# Editing an antibody Fv against a Methylobacterium DUF6894 protein

A site made of β-strands, a helix and loops poses a mixed chemical problem. Backbone groups need well-aligned hydrogen-bond partners, nonpolar side chains need cover, and acidic and basic groups lie close together. Here an antibody Fv faces such a site on a DUF6894 family protein from Methylobacterium.

Target sequence: MPRYFFHFRDDHGSLGHVDTVLPDSGAARLAAIKMMGKVLSGEAEKMTLSEMWHLEVVDGAEAPVFALQIHSTSTGRNRRLAN

Starting design: VH: QVQLVQSGAEVKKPGSSVKVSCKASGGSIYLFTVGWVRQAPGQGLEWVGSVAPLIEKTNYARKFQGRVTITADKSSNIAYMELTSLRFEDTAVYYCARSPAPSYRSGPRRPSDGMDVWGQGTTVTVSS VL: QSALTQPPSASGSPGQSVTISCTGTYNNIGGGNSVSWYQQHAGKVPKLMIFEDNARPSGVPDRFSGSKSGNTASLTVSGLQAEDEADYYCSSFDSSSLAAVFGGGTKLTVL

Here is the predicted structure of the unmutated complex.
Amino acid sequence: MPRYFFHFRDDHGSLGHVDTVLPDSGAARLAAIKMMGKVLSGEAEKMTLSEMWHLEVVDGAEAPVFALQIHSTSTGRNRRLAN
Amino acid sequence: QVQLVQSGAEVKKPGSSVKVSCKASGGSIYLFTVGWVRQAPGQGLEWVGSVAPLIEKTNYARKFQGRVTITADKSSNIAYMELTSLRFEDTAVYYCARSPAPSYRSGPRRPSDGMDVWGQGTTVTVSS
Amino acid sequence: QSALTQPPSASGSPGQSVTISCTGTYNNIGGGNSVSWYQQHAGKVPKLMIFEDNARPSGVPDRFSGSKSGNTASLTVSGLQAEDEADYYCSSFDSSSLAAVFGGGTKLTVL
């Protein structure tokens, strides 16, 4: 079975990475979605310090397989404080 | 950035168990793979096993299968390696370590199996 | 008995170049798996010198270089200095055991 590599980043840099063997790229895509769900729920406090999270999946030949990006937007605060 | 600090030295009798801790700071233990490597006196490096907590995946070297358990506790940010049925030849320094992050640059990213952050090591001595 | 074969020792005089070999099989280096190199001074923790075959971590001087061809990886230390005297280990992922494997180590002596 192919080996897939999952790399987590936010707007401050790399957060970590894992790898595992999965049957195909469809399984890797599903795993990526499930992993991001775990990160969102388990790391929610840290997410308030970032506006972007990125998960990237490559295979054993380093070919891109799948990517997820999650953006959060803060509204109103910066304009009012700057004034 | 990430630092790994291990528990103190242990002296154990044959047939007993040891549990070594590895506390991470500067990052979440849950978001990287923690590897365990040992080194017997005067010998080379030997891989024991690893845990990737986010995907609940453990791998153990065949030599240790059935005697080693590697876990991680997200709330305390600590990884553990427990080795049971200790033998004299298990006398070694036990290290925890993590893999470096892959480059986030143009072109294909290479997977990395290296270990860039190491704990200070925990000496386990098995004697009667 | 190590999965990766290294010479047990190597030596050179200051300013010279020394190359340490690491030979594996199709299941590890020969299969294209990444090679890492570690330096370990006596009584110290290992230090990553090369990863991804030829990449240097920040703070590692460019006189350390890595290469890979077929089943064999090489670490070259150029401009040899006294502080380079240490044990050097190669490592690679092994596809048959789904685990990391190490070479037996090479003791580098600076004459």

All structures and outcomes are computer predictions from a modelled interface, not measurements. Numbering runs sequentially along each chain, without an antibody scheme. Binder residues are marked VH or VL, and unmarked residues belong to the target. Each candidate is compared with the working design, the best one so far.

## 1. VH A101P/Y104F

Predicted binding is essentially unchanged. In CDR-H3, VH Pro101 only grazes His7, Ser14 and His17, as the alanine does. VH Phe104 gives up the tyrosine's packing on Arg9, which seems to matter little at this stage. The starting design remains the working design.

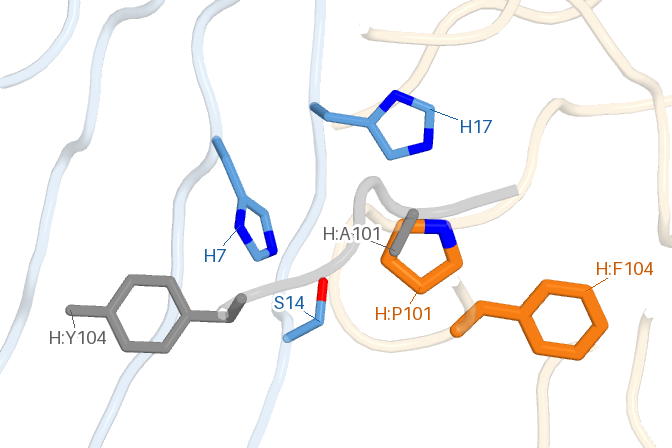
VH A101P/Y104F near His7, Ser14 and His17, with old side chains in gray (overlaid on the new pose), new ones in orange and target residues in blue. These views use one predicted model apiece and draw its polar contacts as dashes; some don't hold up in repeat predictions, and the text doesn't count them.

## 2. VH Y104R and VL L98I

The calculation has no preference here. VH Arg104 loses the Arg9 contact, while in CDR-L3, VL Ile98 and VL Phe93 settle against Val21. The added nonpolar cover may offset the loss, or both may be minor. Neither edit is kept.

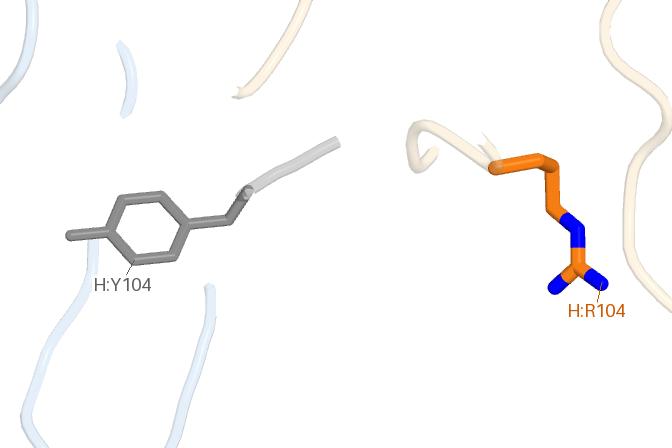
VH Y104R, with the old binder overlaid on the new pose and no target residue near enough to draw.

## 3. VH R109P/P111A

The model rates this candidate about as likely to bind as the working design. VH Pro109 rests on His7, Glu56 and Val58, where the arginine makes little contact. VH Ala111 stays on Phe5 and gains a backbone hydrogen bond to Glu62, but VH Arg110 loses its own. The pair is set aside.

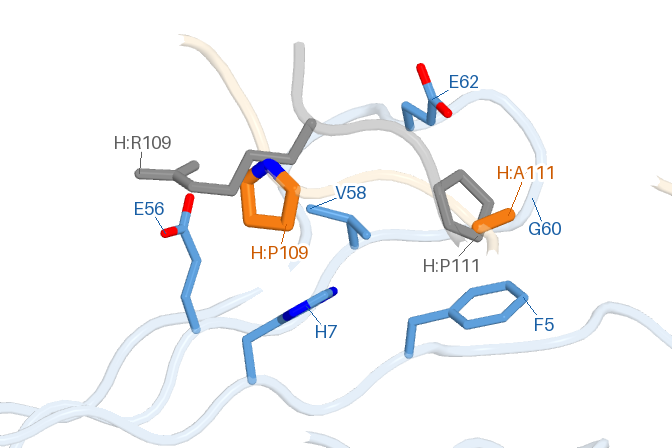
VH R109P/P111A beside Phe5, His7, Glu56, Val58 and Glu62.

## 4. VH P108R/P111A

These edits are predicted to strengthen binding. VH Arg108, like the proline, only brushes Glu62, and VH Ala111 shifts from Phe5 to His17. The backbone bond to Glu62 passes from VH Arg110 to VH Arg109, and VH Arg110 now lies against Gly60. Removing two prolines may let CDR-H3 settle more comfortably. Both edits enter the working design.

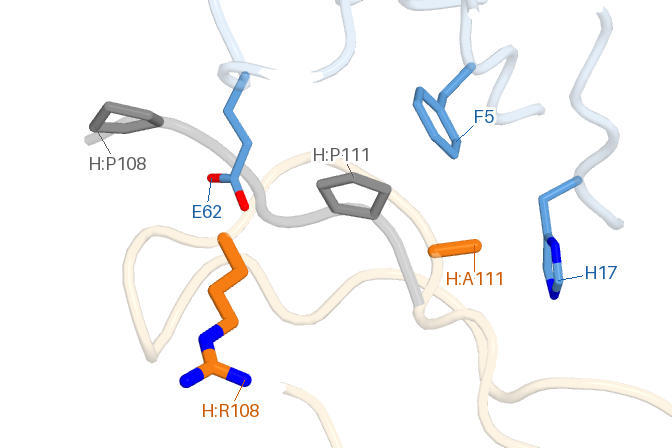
VH P108R/P111A with Phe5, His17 and Glu62.

## 5. VH F32H/P100A

This candidate is predicted to boost binding greatly. In CDR-H1, VH His32 sits against Gly16, whereas the phenylalanine only skims His17 and Val18. VH Ala100 loses the proline's backbone bond to His17, but VH Thr33 and VH Ser99 now hydrogen-bond to the His17 backbone, and VH Thr33 also reaches that of Asp19.

The edits plausibly let both loops align with this strand, although their separate shares are unknown. Both are carried forward.

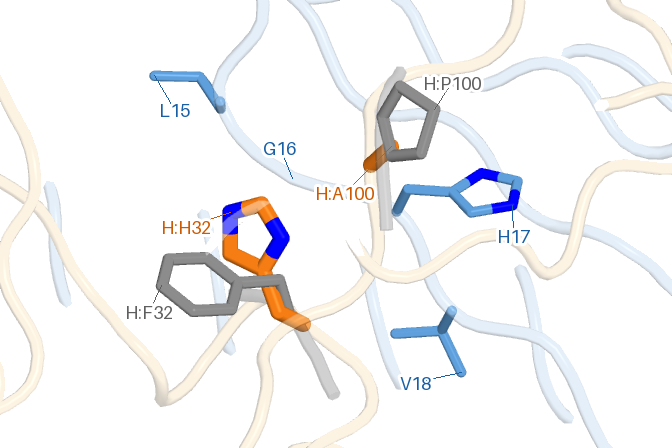
VH F32H/P100A along Leu15, Gly16, His17 and Val18.

## 6. VH H32D/S112Y

The calculation strongly disfavors this pair. VH Asp32 no longer packs on Gly16, and VH Tyr112 trades the serine's backbone bond to His17 for packing. The bonds from VH Thr33 to Asp19 and VH Ser99 to His17 disappear. A new charge or a bulky ring may unsettle the strand pairing, and the candidate is dropped.

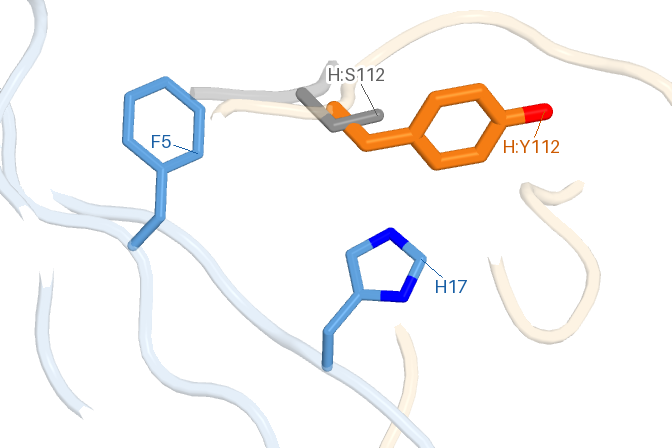
VH S112Y near Phe5 and His17.

## 7. VH T33S and VL F93L

By the model, this candidate is much less likely to bind. VL Leu93 still covers Arg3, but VH Ser33 lacks the threonine's bonds to His17 and Asp19, and VH Ser99 lets go of the His17 backbone. Serine retains a hydroxyl, so threonine's β-branch may be what holds the geometry, though the VL edit could contribute. The working design stands.

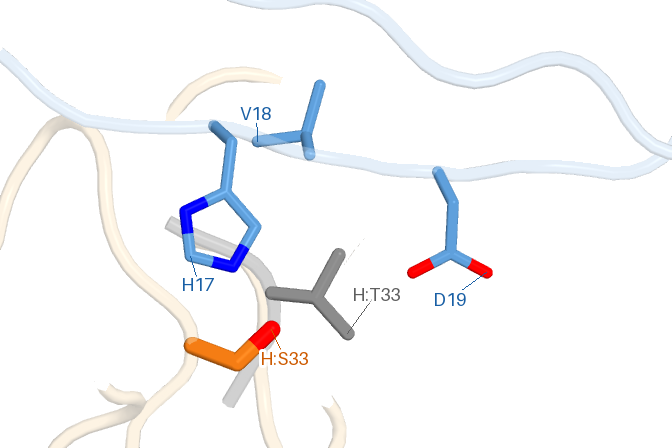
VH T33S beside His17, Val18 and Asp19.

## 8. VH Y104D/D113E

Binding is predicted to weaken. VH Asp104 has no stable contact, though the tyrosine here only grazes Glu56. VH Glu113 keeps the Arg3 salt bridge but loses the aspartate's packing and brings its charge near Asp19. Repulsion there may help explain why VH Thr33 loses its strand bonds. Both edits are discarded.

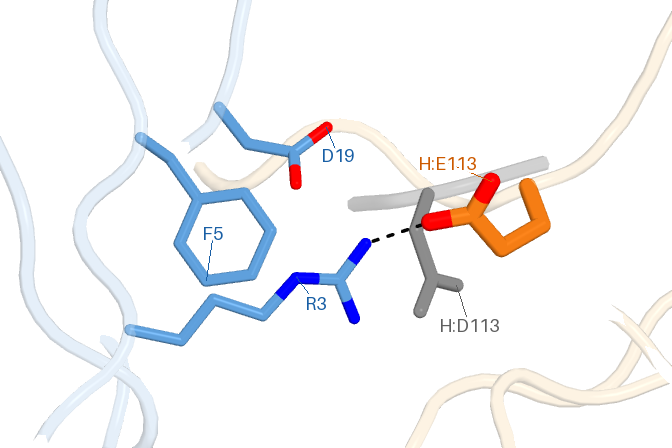
VH D113E with Arg3, Phe5 and Asp19.

## 9. VH L54I/R109P

The calculation favors this candidate. In CDR-H2, VH Ile54 keeps the leucine's contacts with Phe8 and the helix residues Met35 and Lys38, and adds Val18. VH Pro109 gives up a Glu56 salt bridge and a His7 hydrogen bond, but adds Val58 to its packing and removes a positive charge near Arg9. VH Tyr104 now bonds to His7.

Since R109P is also in the neutral candidate 3, any benefit from it probably depends on context. Both edits join the working design.

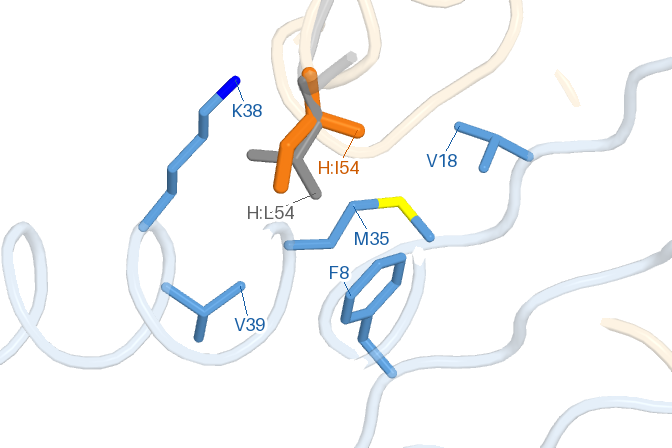
VH L54I among Phe8, Val18, Met35, Lys38 and Val39.

## 10. VH N59M/Y104D

This pair is predicted to diminish binding. VH Met59 gains packing on Val21 from CDR-H2. However, VH Tyr104 by now packs and hydrogen-bonds with His7, Arg9 and Glu56, and the short, acidic aspartate engages none of them. That loss, along with the VH Arg105 salt bridge to Glu62, probably outweighs the gain. Neither edit is retained.

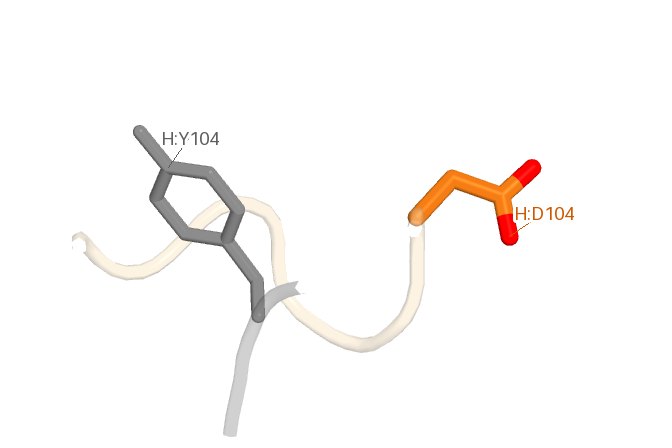
VH Y104D, with the old binder overlaid on the new pose and no target residue within drawing range.

## 11. VH I54Y/P102A

Predicted binding stays about level. VH Tyr54 leaves Phe8 and Val18 for Val39 and Glu43, hydrogen-bonding to the latter, while VH Ile55 takes over Val18. VH Ala102 loosens the proline's packing on His7 and His17. Gains and losses appear to balance, and the working design is unchanged.

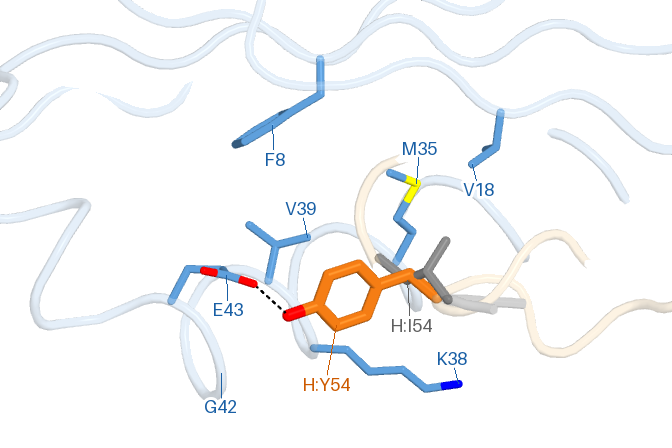
VH I54Y near Phe8, Val18, Met35, Lys38, Val39 and Glu43.

## 12. VH R108Y/D113G

The calculation neither favors nor disfavors these edits. VH Tyr108 rests on Pro64 as the arginine does. VH Gly113 forfeits the Arg3 salt bridge, while VL Asn33 gains a hydrogen bond to Arg3. Neither original charge seems essential, but the edits are not adopted.

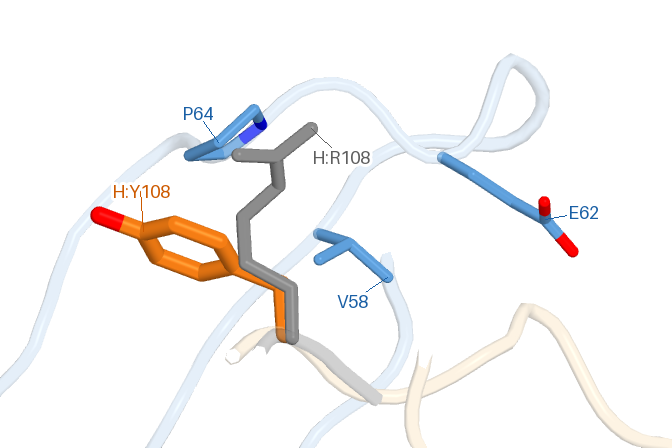
VH R108Y beside Val58, Glu62 and Pro64.

## 13. VH S112I and VL F93H

The model finds this candidate less likely to bind. VL His93 preserves packing on Arg3, and VH Ile112 presses on His17, which the serine only brushes. VH Thr33 and VH Ser99 lose their bonds to the strand backbone. As in candidate 6, bulk at VH 112 may be crowding the pairing. The pair is left behind.

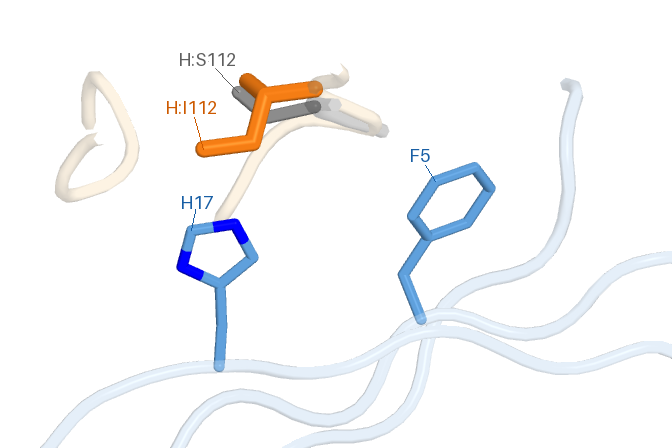
VH S112I next to Phe5 and His17.

## 14. VH I54L and VL L98F

Weaker binding is predicted. VH Leu54 exchanges Val18 for Val39, and VL Phe98 packs on Val21, which the original leucine only skims. The strand bonds of VH Thr33 and VH Ser99 are lost again. Leucine at VH 54 coexists with those bonds in candidate 5, so that edit alone is an incomplete explanation. The working design holds.

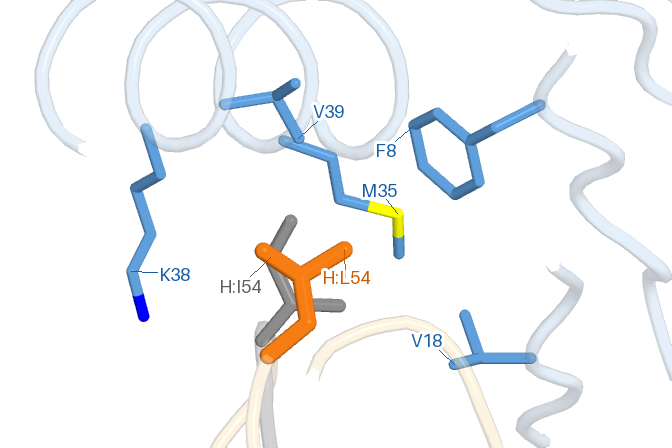
VH I54L with Phe8, Val18, Met35, Lys38 and Val39.

## 15. VH Y30H/A111M

The prediction hardly moves. VH Tyr30 in CDR-H1 has only a glancing contact with Lys38, which the histidine drops. VH Met111 reproduces the alanine's packing on Phe5, Gly60 and Glu62 and its backbone bond to Glu62. The longer side chain seems to fit without adding anything, and neither edit is taken up.

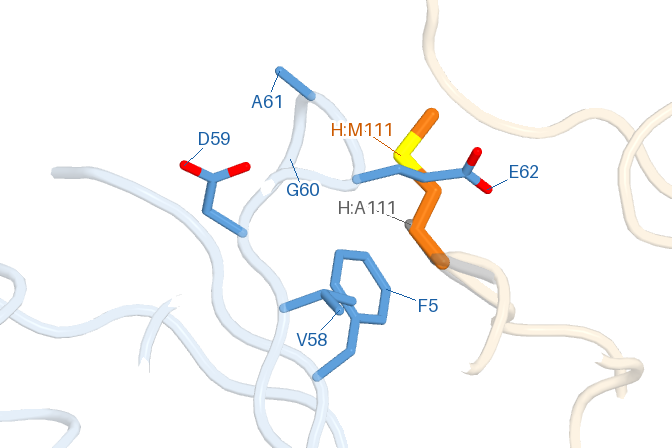
VH A111M beside Phe5, Val58, Gly60 and Glu62.

## 16. VH P102D/R108Q

This candidate is disfavored by the calculation. VH Asp102 leaves His7 and His17, and VH Gln108 leaves Pro64. VH Tyr104 loses its bonds to His7 and Arg9, and VH Arg105 its salt bridge to Glu62. Alanine is tolerated at VH 102 in candidate 11, so the new charge or the partner edit may matter more than the missing ring. Both edits are dropped.

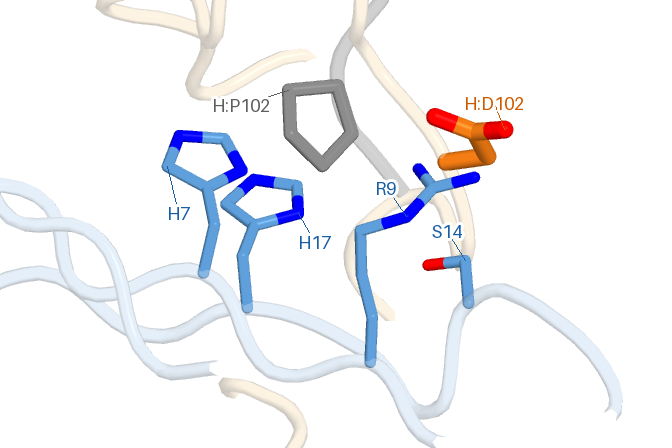
VH P102D near His7, Arg9, Ser14 and His17.

## What the target wants

The best design overall is candidate 9, carrying VH F32H/L54I/P100A/P108R/R109P/P111A. It is predicted to bind far more strongly than the starting design, with a confidently modelled interface.

Final design: VH: QVQLVQSGAEVKKPGSSVKVSCKASGGSIYLHTVGWVRQAPGQGLEWVGSVAPIIEKTNYARKFQGRVTITADKSSNIAYMELTSLRFEDTAVYYCARSAAPSYRSGRPRASDGMDVWGQGTTVTVSS VL: QSALTQPPSASGSPGQSVTISCTGTYNNIGGGNSVSWYQQHAGKVPKLMIFEDNARPSGVPDRFSGSKSGNTASLTVSGLQAEDEADYYCSSFDSSSLAAVFGGGTKLTVL

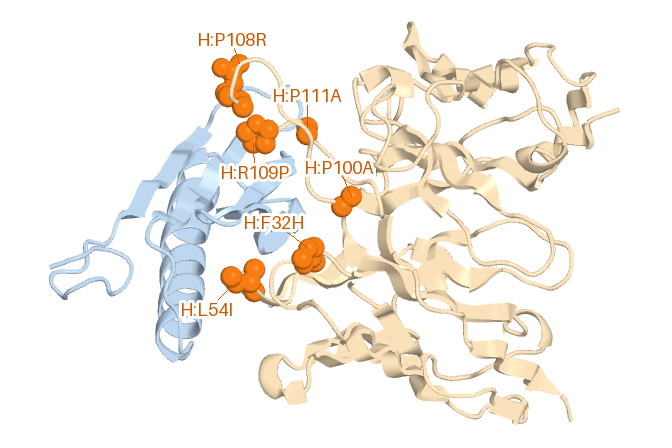
The final complex, with the target in pale blue, the binder in pale orange and side chains that differ from the start as orange spheres.

Above all, the predictions favor hydrogen bonding to the strand around His17. VH Leu31, Thr33 and Ser99 bond to its backbone, accompanied by VH His32 on Gly16 and VH Ala100. Threonine at VH 33 and a small residue at VH 112 appear to protect this arrangement.

Around that strand, they favor hydrophobic side chains at VH 54 and 55 to cover Val18 and Met35. VH Tyr104 supplies a ring and hydroxyl for His7, Arg9 and Glu56, while VH Pro102 and Pro109 pack nearby. VH Arg105 and Arg110 complement Glu62, and VL Phe93 and VH Asp113 meet Arg3, although that salt bridge seems replaceable.

Candidates fare worse with aspartate at VH 32, 102 or 104, serine at VH 33, bulk at VH 112, or glutamate at VH 113. Because every edit comes paired with another, these individual assignments are inferences. The recurring lesson is that the model does not reward extra packing when it comes at the cost of the strand's hydrogen bonds.